# Shaping a nanobody against a SUKH-4 immunity protein

A methionine sits in a loop of the SUKH-4 immunity protein, part of a Streptomyces toxin-antitoxin system, with its oily side chain next to an aspartate and a glutamate. The surrounding site mixes valines, arginines, a glycine and further acidic residues.

Target sequence: MIATLTKPEQLARHGRLISTFTLVAGPEPDRREAGGLAVSVPPRLLTEEFGRGRVVRFEDVDFPSALTHTPTRRFLSETGLPEEHALFHLHMDEVLPTLTEAHSAEPSYALPPDADRLIILGHLEDANTLLLNGETGTLLTWTPTDPTPHPLPADVSTLAFTLWLLHRDTLCA

Starting nanobody: DVQLQASGGGSVQAGGSLRLSCVASQNISRFSFMGWYRQVPGSQRERVALIASRYTFYAGSVEGRFTISRDNAKNSIYLQMNNLKPEDSAVYYCRAFSGGSYWGQGTQVTVSS

Computed backbone of the complex, before any changes:
Amino acid sequence: MIATLTKPEQLARHGRLISTFTLVAGPEPDRREAGGLAVSVPPRLLTEEFGRGRVVRFEDVDFPSALTHTPTRRFLSETGLPEEHALFHLHMDEVLPTLTEAHSAEPSYALPPDADRLIILGHLEDANTLLLNGETGTLLTWTPTDPTPHPLPADVSTLAFTLWLLHRDTLCA
Amino acid sequence: DVQLQASGGGSVQAGGSLRLSCVASQNISRFSFMGWYRQVPGSQRERVALIASRYTFYAGSVEGRFTISRDNAKNSIYLQMNNLKPEDSAVYYCRAFSGGSYWGQGTQVTVSS
């Protein structure tokens, strides 16, 4: 007799980061209070939690021409993102490539619409890719087997704060 | 603390070649990537070539003419620049990236027509 393993935790773990975004951002964030983004994240919040060498900040030279969203550019340069977390790791093999640029290097999948404006930000445990819309600053999930990226109610500030929150929960357990 | 020393710049005629070198003060395997960037006065610094553990990247304007390489034993990266054009004239900077940036001083490349 083969015992059946419990499936709900395996399925739920792939969505914990994304499911938390709504709780962090709320339904209607006041972007004026957060510099054009959903959440105000002081830079020290991340460096104190993750360590100074584990928070990645980008420079103007790193931004593709497709990244025109000024609040996102400012956040990535001044605040940054954690390089590594249990649920997310930053894409570091290329610096902020568009899907079109990344596809040229490994053309094993069909490109979604607007691939020239969608920037690879990082990767989730379940092979989902976290994309950034360079014009609007919104995040999306995508896989090569799904022709349409799925928008999230999140931007880079939402991501950073959620990673901080979930990291603290792990340490306090 | 990481220090990067770029060298190998100089003046050449169009169609010529140069090889840039960048020596790091630490083991370069610790960096997520290293690369070469260039800047013409009055313009923004632009990415020329990157090298990481599994990938290389080249700007479209230099692909096929420039080759980036790495020598872990010498803590160095190199940029072999062939078939140089006047528009390649710039100050070339090497960069190492690991959670943040370390920049070299730069080395001047001048290509005359």

All structures and rankings here are computed predictions, with nothing measured in a laboratory. Residues are numbered sequentially along each chain, without an antibody numbering scheme. Every change is made in the binder, and each mutant is compared with the parent sequence, meaning the best design so far.

## Mutant 1

Problem: The starting nanobody has no reliable predicted position on the target. How does it respond to A52T/R54Q, which adds a hydroxyl to CDR2 and removes a positive charge?

Solution: It ranks about the same, and the parent sequence stays. The placement remains uncertain, leaving no contacts to interpret.

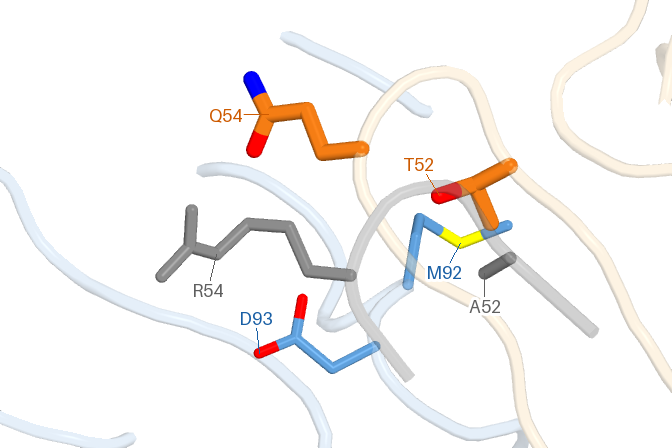
A52T/R54Q is shown with target M92 and D93, with old side chains gray, new ones orange and target residues blue. Dashes in these pictures mark polar contacts in a single prediction; a bond that most other predictions lack is treated as absent in the text.

## Mutant 2

Problem: F97L replaces an aromatic ring in CDR3, whose contacts are unknown, with a smaller branched side chain. What happens?

Solution: The mutant ranks lower and is dropped. Neither version docks convincingly, so the cause is unclear.

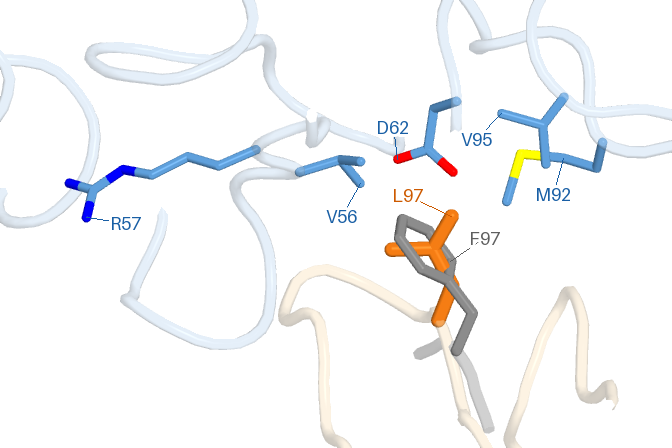
F97L is shown with target V56, R57, D62, M92 and V95.

## Mutant 3

Problem: Y55L/G99I puts aliphatic side chains into CDR2 and CDR3, at positions with no established partners. Where does it rank?

Solution: Lower, so the starting sequence remains the parent. The modelled complex is still too uncertain to supply a reason.

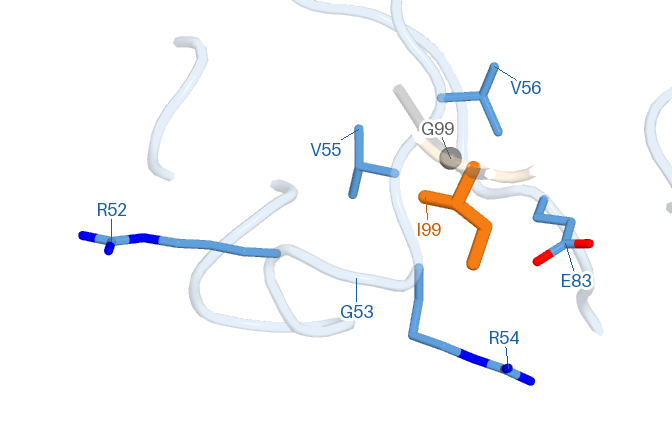
G99I appears with target R52 through V56 and E83.

## Mutant 4

Problem: S98Y exchanges a small CDR3 serine, also without established contacts, for a large aromatic residue. What is the effect?

Solution: It ranks higher, and S98Y is carried forward. The nanobody now takes a defined position, with Y98 grazing target G53. So light a touch hardly explains the gain, though the ring may help CDR3 settle against the target.

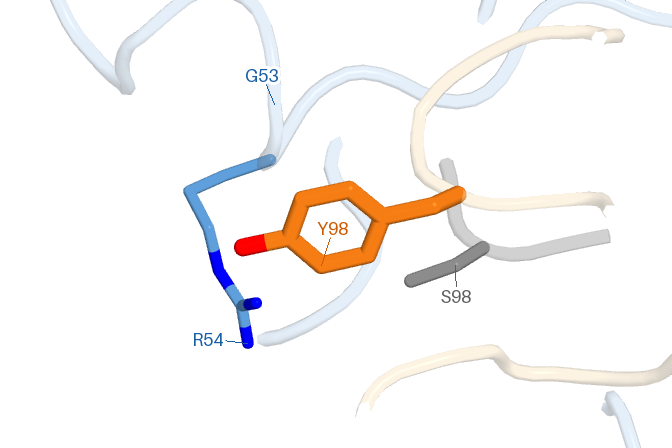
S98Y is drawn with target G53 and R54.

## Mutant 5

Problem: Binder S32 in CDR1 hydrogen-bonds to target E83 and rests against M92, while binder G99 skims target R52, G53 and V55 through R57. What does S32D/G99I do?

Solution: This pair ranks far lower and loses the defined placement. Aspartate may repel target E83, and isoleucine may crowd the stretch that glycine approaches. Either could be responsible.

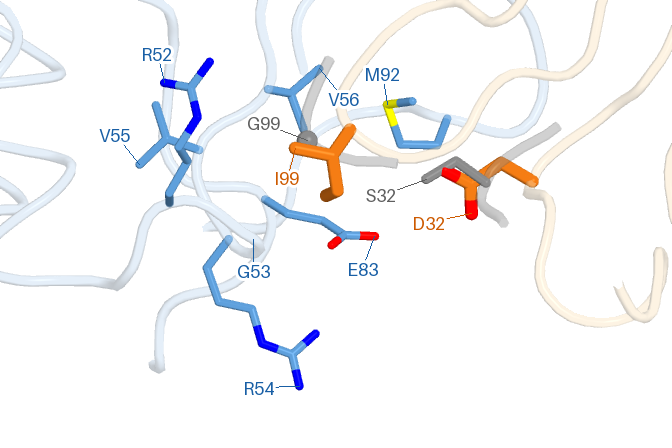
S32D/G99I is shown with target R52 through V56, E83 and M92.

## Mutant 6

Problem: Binder Y55 lies against target D93 and E94 and hydrogen-bonds to their backbone, and binder G99 brushes the segment around target V55. How does the polar pair Y55H/G99N fare?

Solution: It ranks lower, with no dependable docking. Histidine may fall short of the backbone that tyrosine reaches, or asparagine may not fit where glycine does.

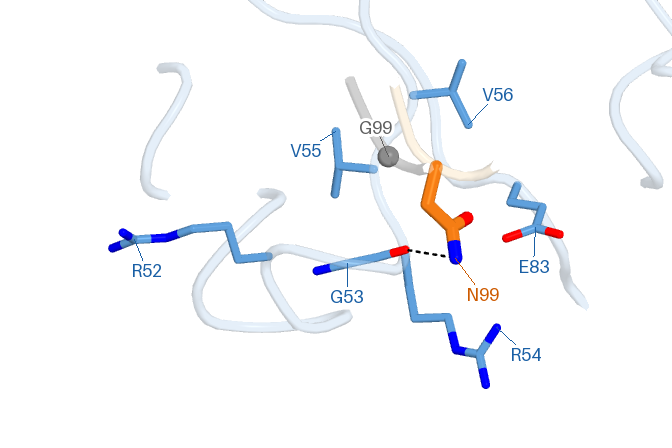
G99N appears with target R52 through V56 and E83.

## Mutant 7

Problem: The adjacent CDR3 glycines G99 and G100 both lightly touch target V55 and R57. What follows from G99W/G100D?

Solution: The mutant ranks far lower, and its position becomes uncertain. Aspartate could in principle pair with target R57, but replacing both glycines adds bulk and may forbid a backbone shape the loop needs.

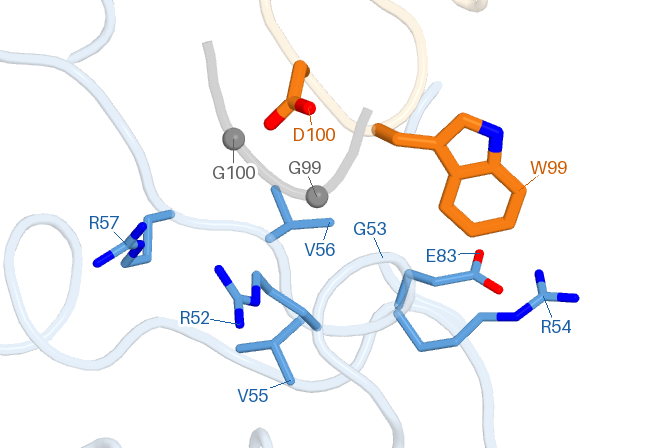
G99W/G100D is drawn with target R52 through R57 and E83.

## Mutant 8

Problem: Binder F97 now nestles against target V56, R57, F58 and M92, while binder G99 makes only glancing contacts nearby. How does F97L/G99L compare?

Solution: It ranks far lower and cannot be placed reliably, so the parent sequence still carries only S98Y. Crowding at position 99 is plausible, but the lost ring may also contribute.

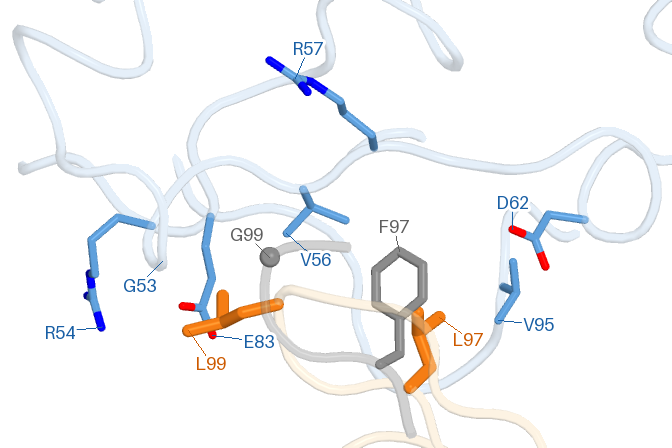
F97L/G99L is shown with target G53, R54, V56, R57, D62, E83 and V95.

## Mutant 9

Problem: Binder F57 in CDR2 has no steady partner, whereas binder F97 contacts target V56 through F58 and M92. What comes of F57H/F97L?

Solution: The pair ranks far higher and becomes the parent sequence. H57 rests against target E94, and L97 against target V56. Hydrogen bonds appear from the backbone of binder R30 to target R54, and between the backbones of binder G99 and target G53, while binder S32 leaves target M92.

Polar histidine probably suits the acidic loop, and the smaller leucine may let the binder reseat itself. Neither gets sole credit, especially as F97L alone ranks lower in the starting sequence.

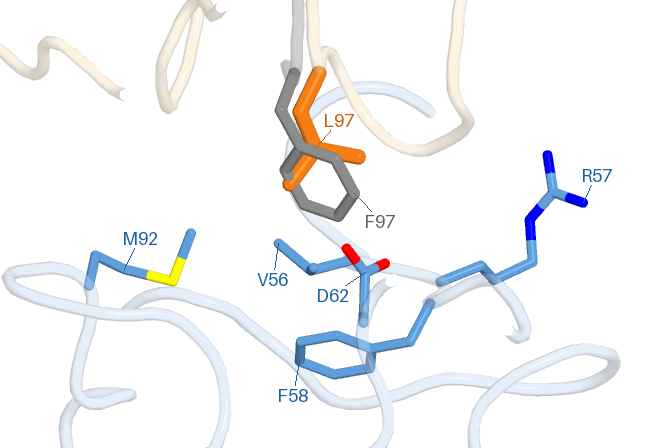
F97L appears with target V56, R57, F58, D62 and M92.

## Mutant 10

Problem: In CDR1, S32 hydrogen-bonds to target E83, and F33 covers target M92 and V95. Where does S32N/F33A rank?

Solution: Far lower. N32 keeps the bond to target E83, adds one to the backbone of target G53 and meets V56, but A33 scarcely reaches target M92. The loss of hydrophobic cover probably outweighs the added contacts, although the changes are not separated.

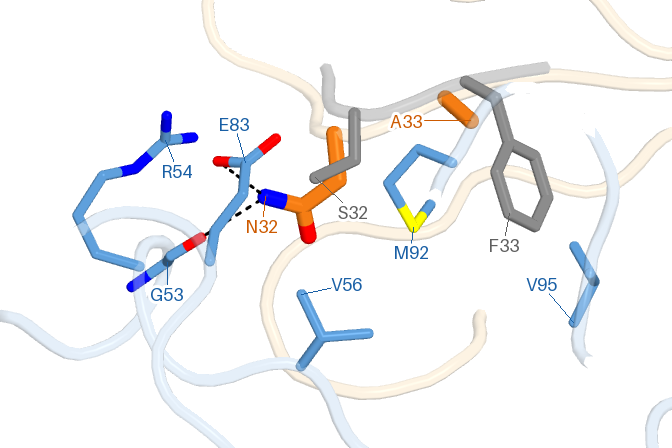
S32N/F33A is drawn with target G53, R54, V56, E83, M92 and V95.

## Mutant 11

Problem: Binder R54 makes no lasting contact, and binder G100 only grazes target R57. What is the result of R54Y/G100E?

Solution: This mutant ranks higher, and both changes join the parent sequence. E100 forms a salt bridge with target R57, although binder L97 loosens from target V56 and binder S101 loses a hydrogen bond to target E59. The charge pair is the likeliest reason, since Y54 has no steady partner, but an indirect effect of R54Y remains possible.

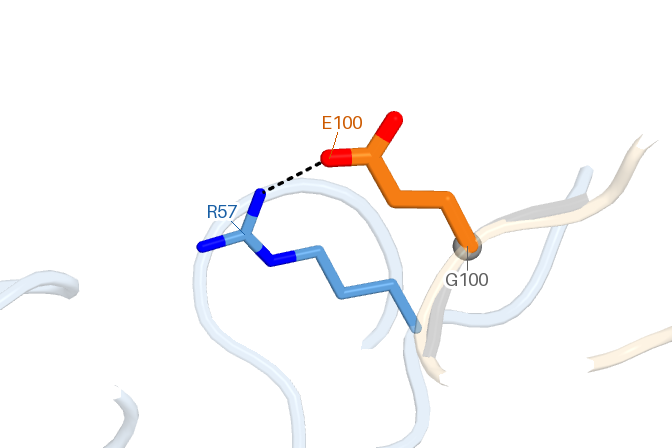
G100E is shown with target R57.

## Mutant 12

Problem: Binder Y98 now lies against target G53 and R54. What happens when Y98F removes its hydroxyl?

Solution: The ranking is essentially unchanged, and the parent sequence keeps tyrosine. F98 touches the same residues, and binder L97 regains its contact with target V56. The ring seems to matter more than the hydroxyl.

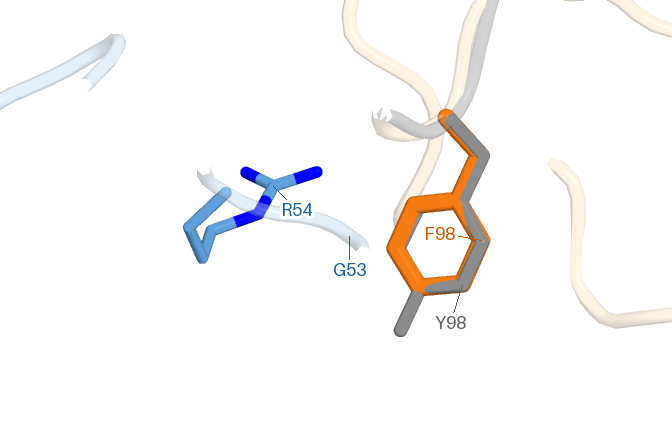
Y98F appears with target G53 and R54.

## Mutant 13

Problem: Binder F31 in CDR1 brushes target R54, and binder Y55 leans on target D93. How does F31E/Y55K fare, placing an opposite charge beside each?

Solution: It ranks lower. E31 forms a salt bridge with target R54 but also sits near the like charge of target E83, while K55 stays against target D93. Binder R30 and S32 lose their hydrogen bonds, and Y98 slips off target G53. Gains at binder F33, L97 and S101 apparently do not offset the repulsion and lost contacts.

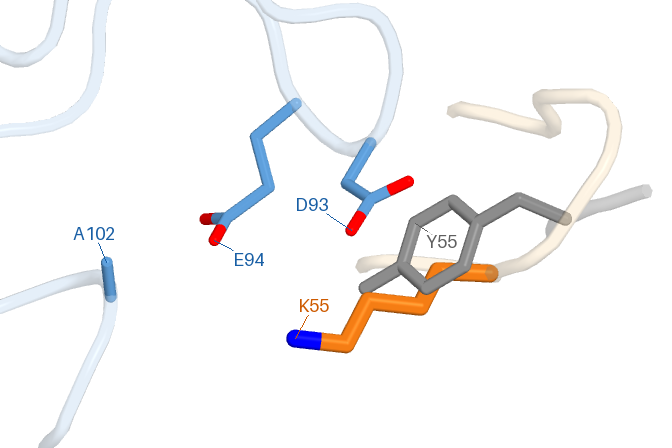
Y55K is drawn with target D93, E94 and A102.

## Mutant 14

Problem: Binder Y98 rests on target G53 and R54, and binder G99 makes backbone-to-backbone hydrogen bonds with target G53 and R57. What does Y98D/G99E do in this arginine-rich region?

Solution: The acidic pair ranks far lower, with no trustworthy placement. Charge attraction apparently cannot replace the ring contact and the close backbone fit.

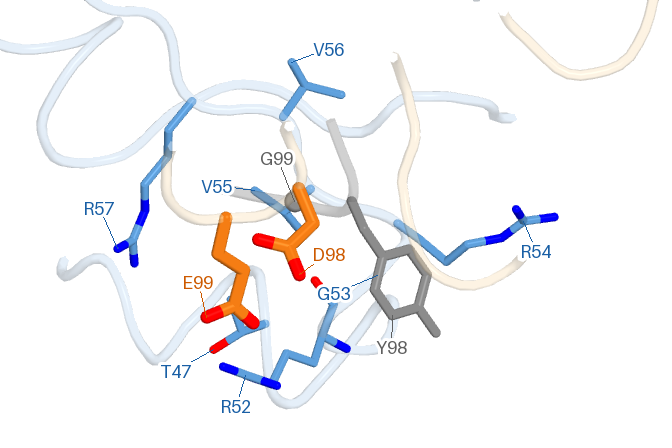
Y98D/G99E is shown with target T47 and R52 through R57.

## Mutant 15

Problem: Binder L97 only lightly touches target V56, R57 and M92. What is the effect of making it small and polar with L97S?

Solution: The two rank about level, and leucine stays. S97 just grazes target V56, and binder S101 loses its contact with target E59. In this parent sequence, the leucine side chain seems to contribute little.

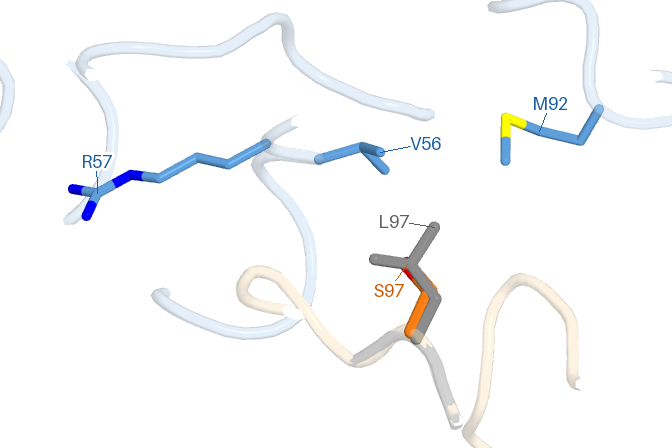
L97S appears with target V56, R57 and M92.

## Mutant 16

Problem: Binder Y55 contacts target D93, and binder G99 pairs with the backbone of target G53 and R57. How does Y55K/G99W compare?

Solution: It ranks far lower despite new contacts. K55 forms a salt bridge with target D93, W99 presses against target T47, R52, V55 and R57, and binder L97 and S101 regain interactions. The backbone bond to target R57 survives, but the one to G53 is gone, and binder R30 and Y98 lose their hold on target R54. Tryptophan may wedge the loops out of position.

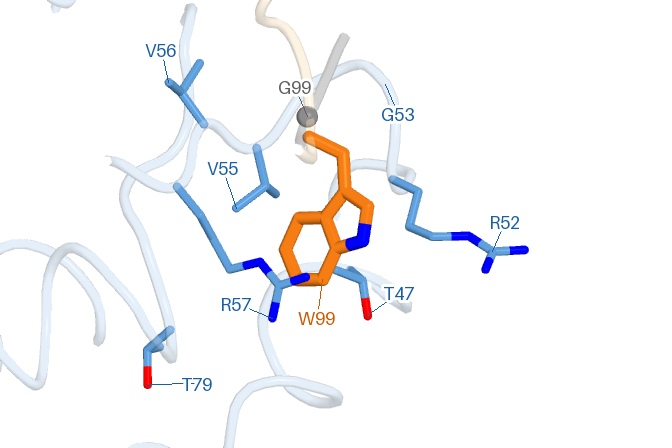
G99W is drawn with target T47, R52, G53, V55 through R57 and T79.

## Mutant 17

Problem: Binder S32 hydrogen-bonds to target E83, and binder Y55 sits against target D93. What follows when S32L/Y55F removes both hydroxyls?

Solution: The mutant ranks lower. Both new side chains meet target M92, and F55 still touches target D93, but the bond to E83 disappears. Binder F33 loses target M92, while binder R30 and Y98 lose target R54. The new residues may displace F33 from the methionine and shift the neighbouring loops.

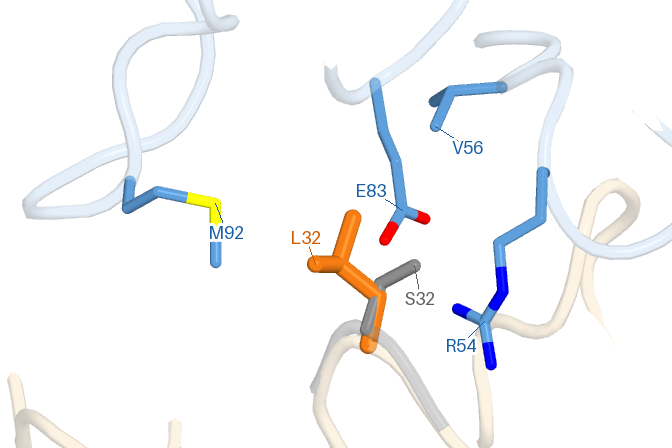
S32L is shown with target R54, V56, E83 and M92.

## Mutant 18

Problem: Y98D/G99D puts short acidic side chains in place of the ring on target G53 and R54 and the glycine bonded to target G53 and R57. Where does it rank?

Solution: Far lower, and the docking becomes uncertain. As with Y98D/G99E, the lost ring, the lost glycine or repulsion beside binder E100 could be the cause.

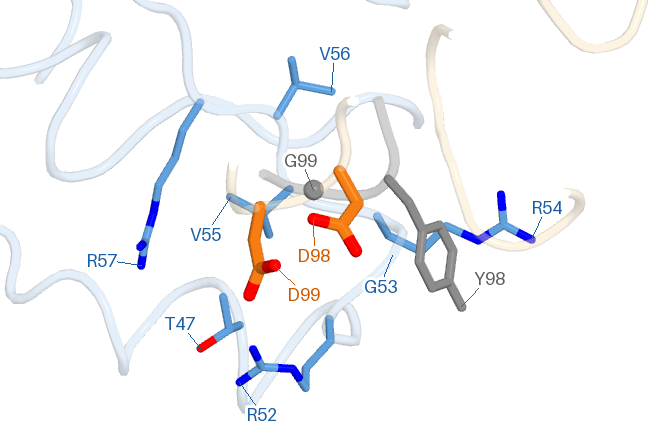
Y98D/G99D appears with target T47 and R52 through R57.

## What this target wants from a binder

The best design is mutant 11, which carries R54Y/F57H/F97L/S98Y/G100E. It ranks far higher than the start and has a confidently predicted interface.

Final sequence: DVQLQASGGGSVQAGGSLRLSCVASQNISRFSFMGWYRQVPGSQRERVALIASYYTHYAGSVEGRFTISRDNAKNSIYLQMNNLKPEDSAVYYCRALYGESYWGQGTQVTVSS

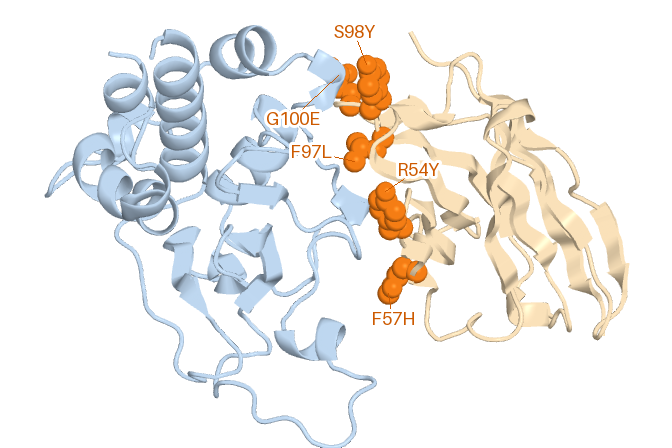
The final complex shows the target in pale blue and the binder in pale orange, with side chains that differ from the start as orange spheres.

In CDR3, the predictions favor an aromatic ring at 98 against target G53 and R54, glycine at 99 for backbone pairing with target G53 and R57, and glutamate at 100 opposite target R57. Position 97 accepts leucine or serine in the final setting.

In CDR1, they favor a small hydrogen-bonding serine at 32 for target E83, phenylalanine at 33 over target M92 and V95, and an undisturbed bond from the R30 backbone to target R54. In CDR2, the preferred residues are polar aromatics, with Y55 against target D93 and H57 against target E94.

Other modelled contacts are never varied, so their importance is untested. Binder R47 and R95 form salt bridges with target D62, binder Y37 and W103 rest on target V61, and binder S101 and W103 engage target E59.

The predictions argue most consistently against replacing binder G99. Every mutant that does so ranks lower, as does every one that replaces binder S32, F33 or Y55, although each carries a second change. They also disfavor adding a salt bridge or hydrophobic bulk at the expense of the hydrogen bonds around target G53, R54 and E83.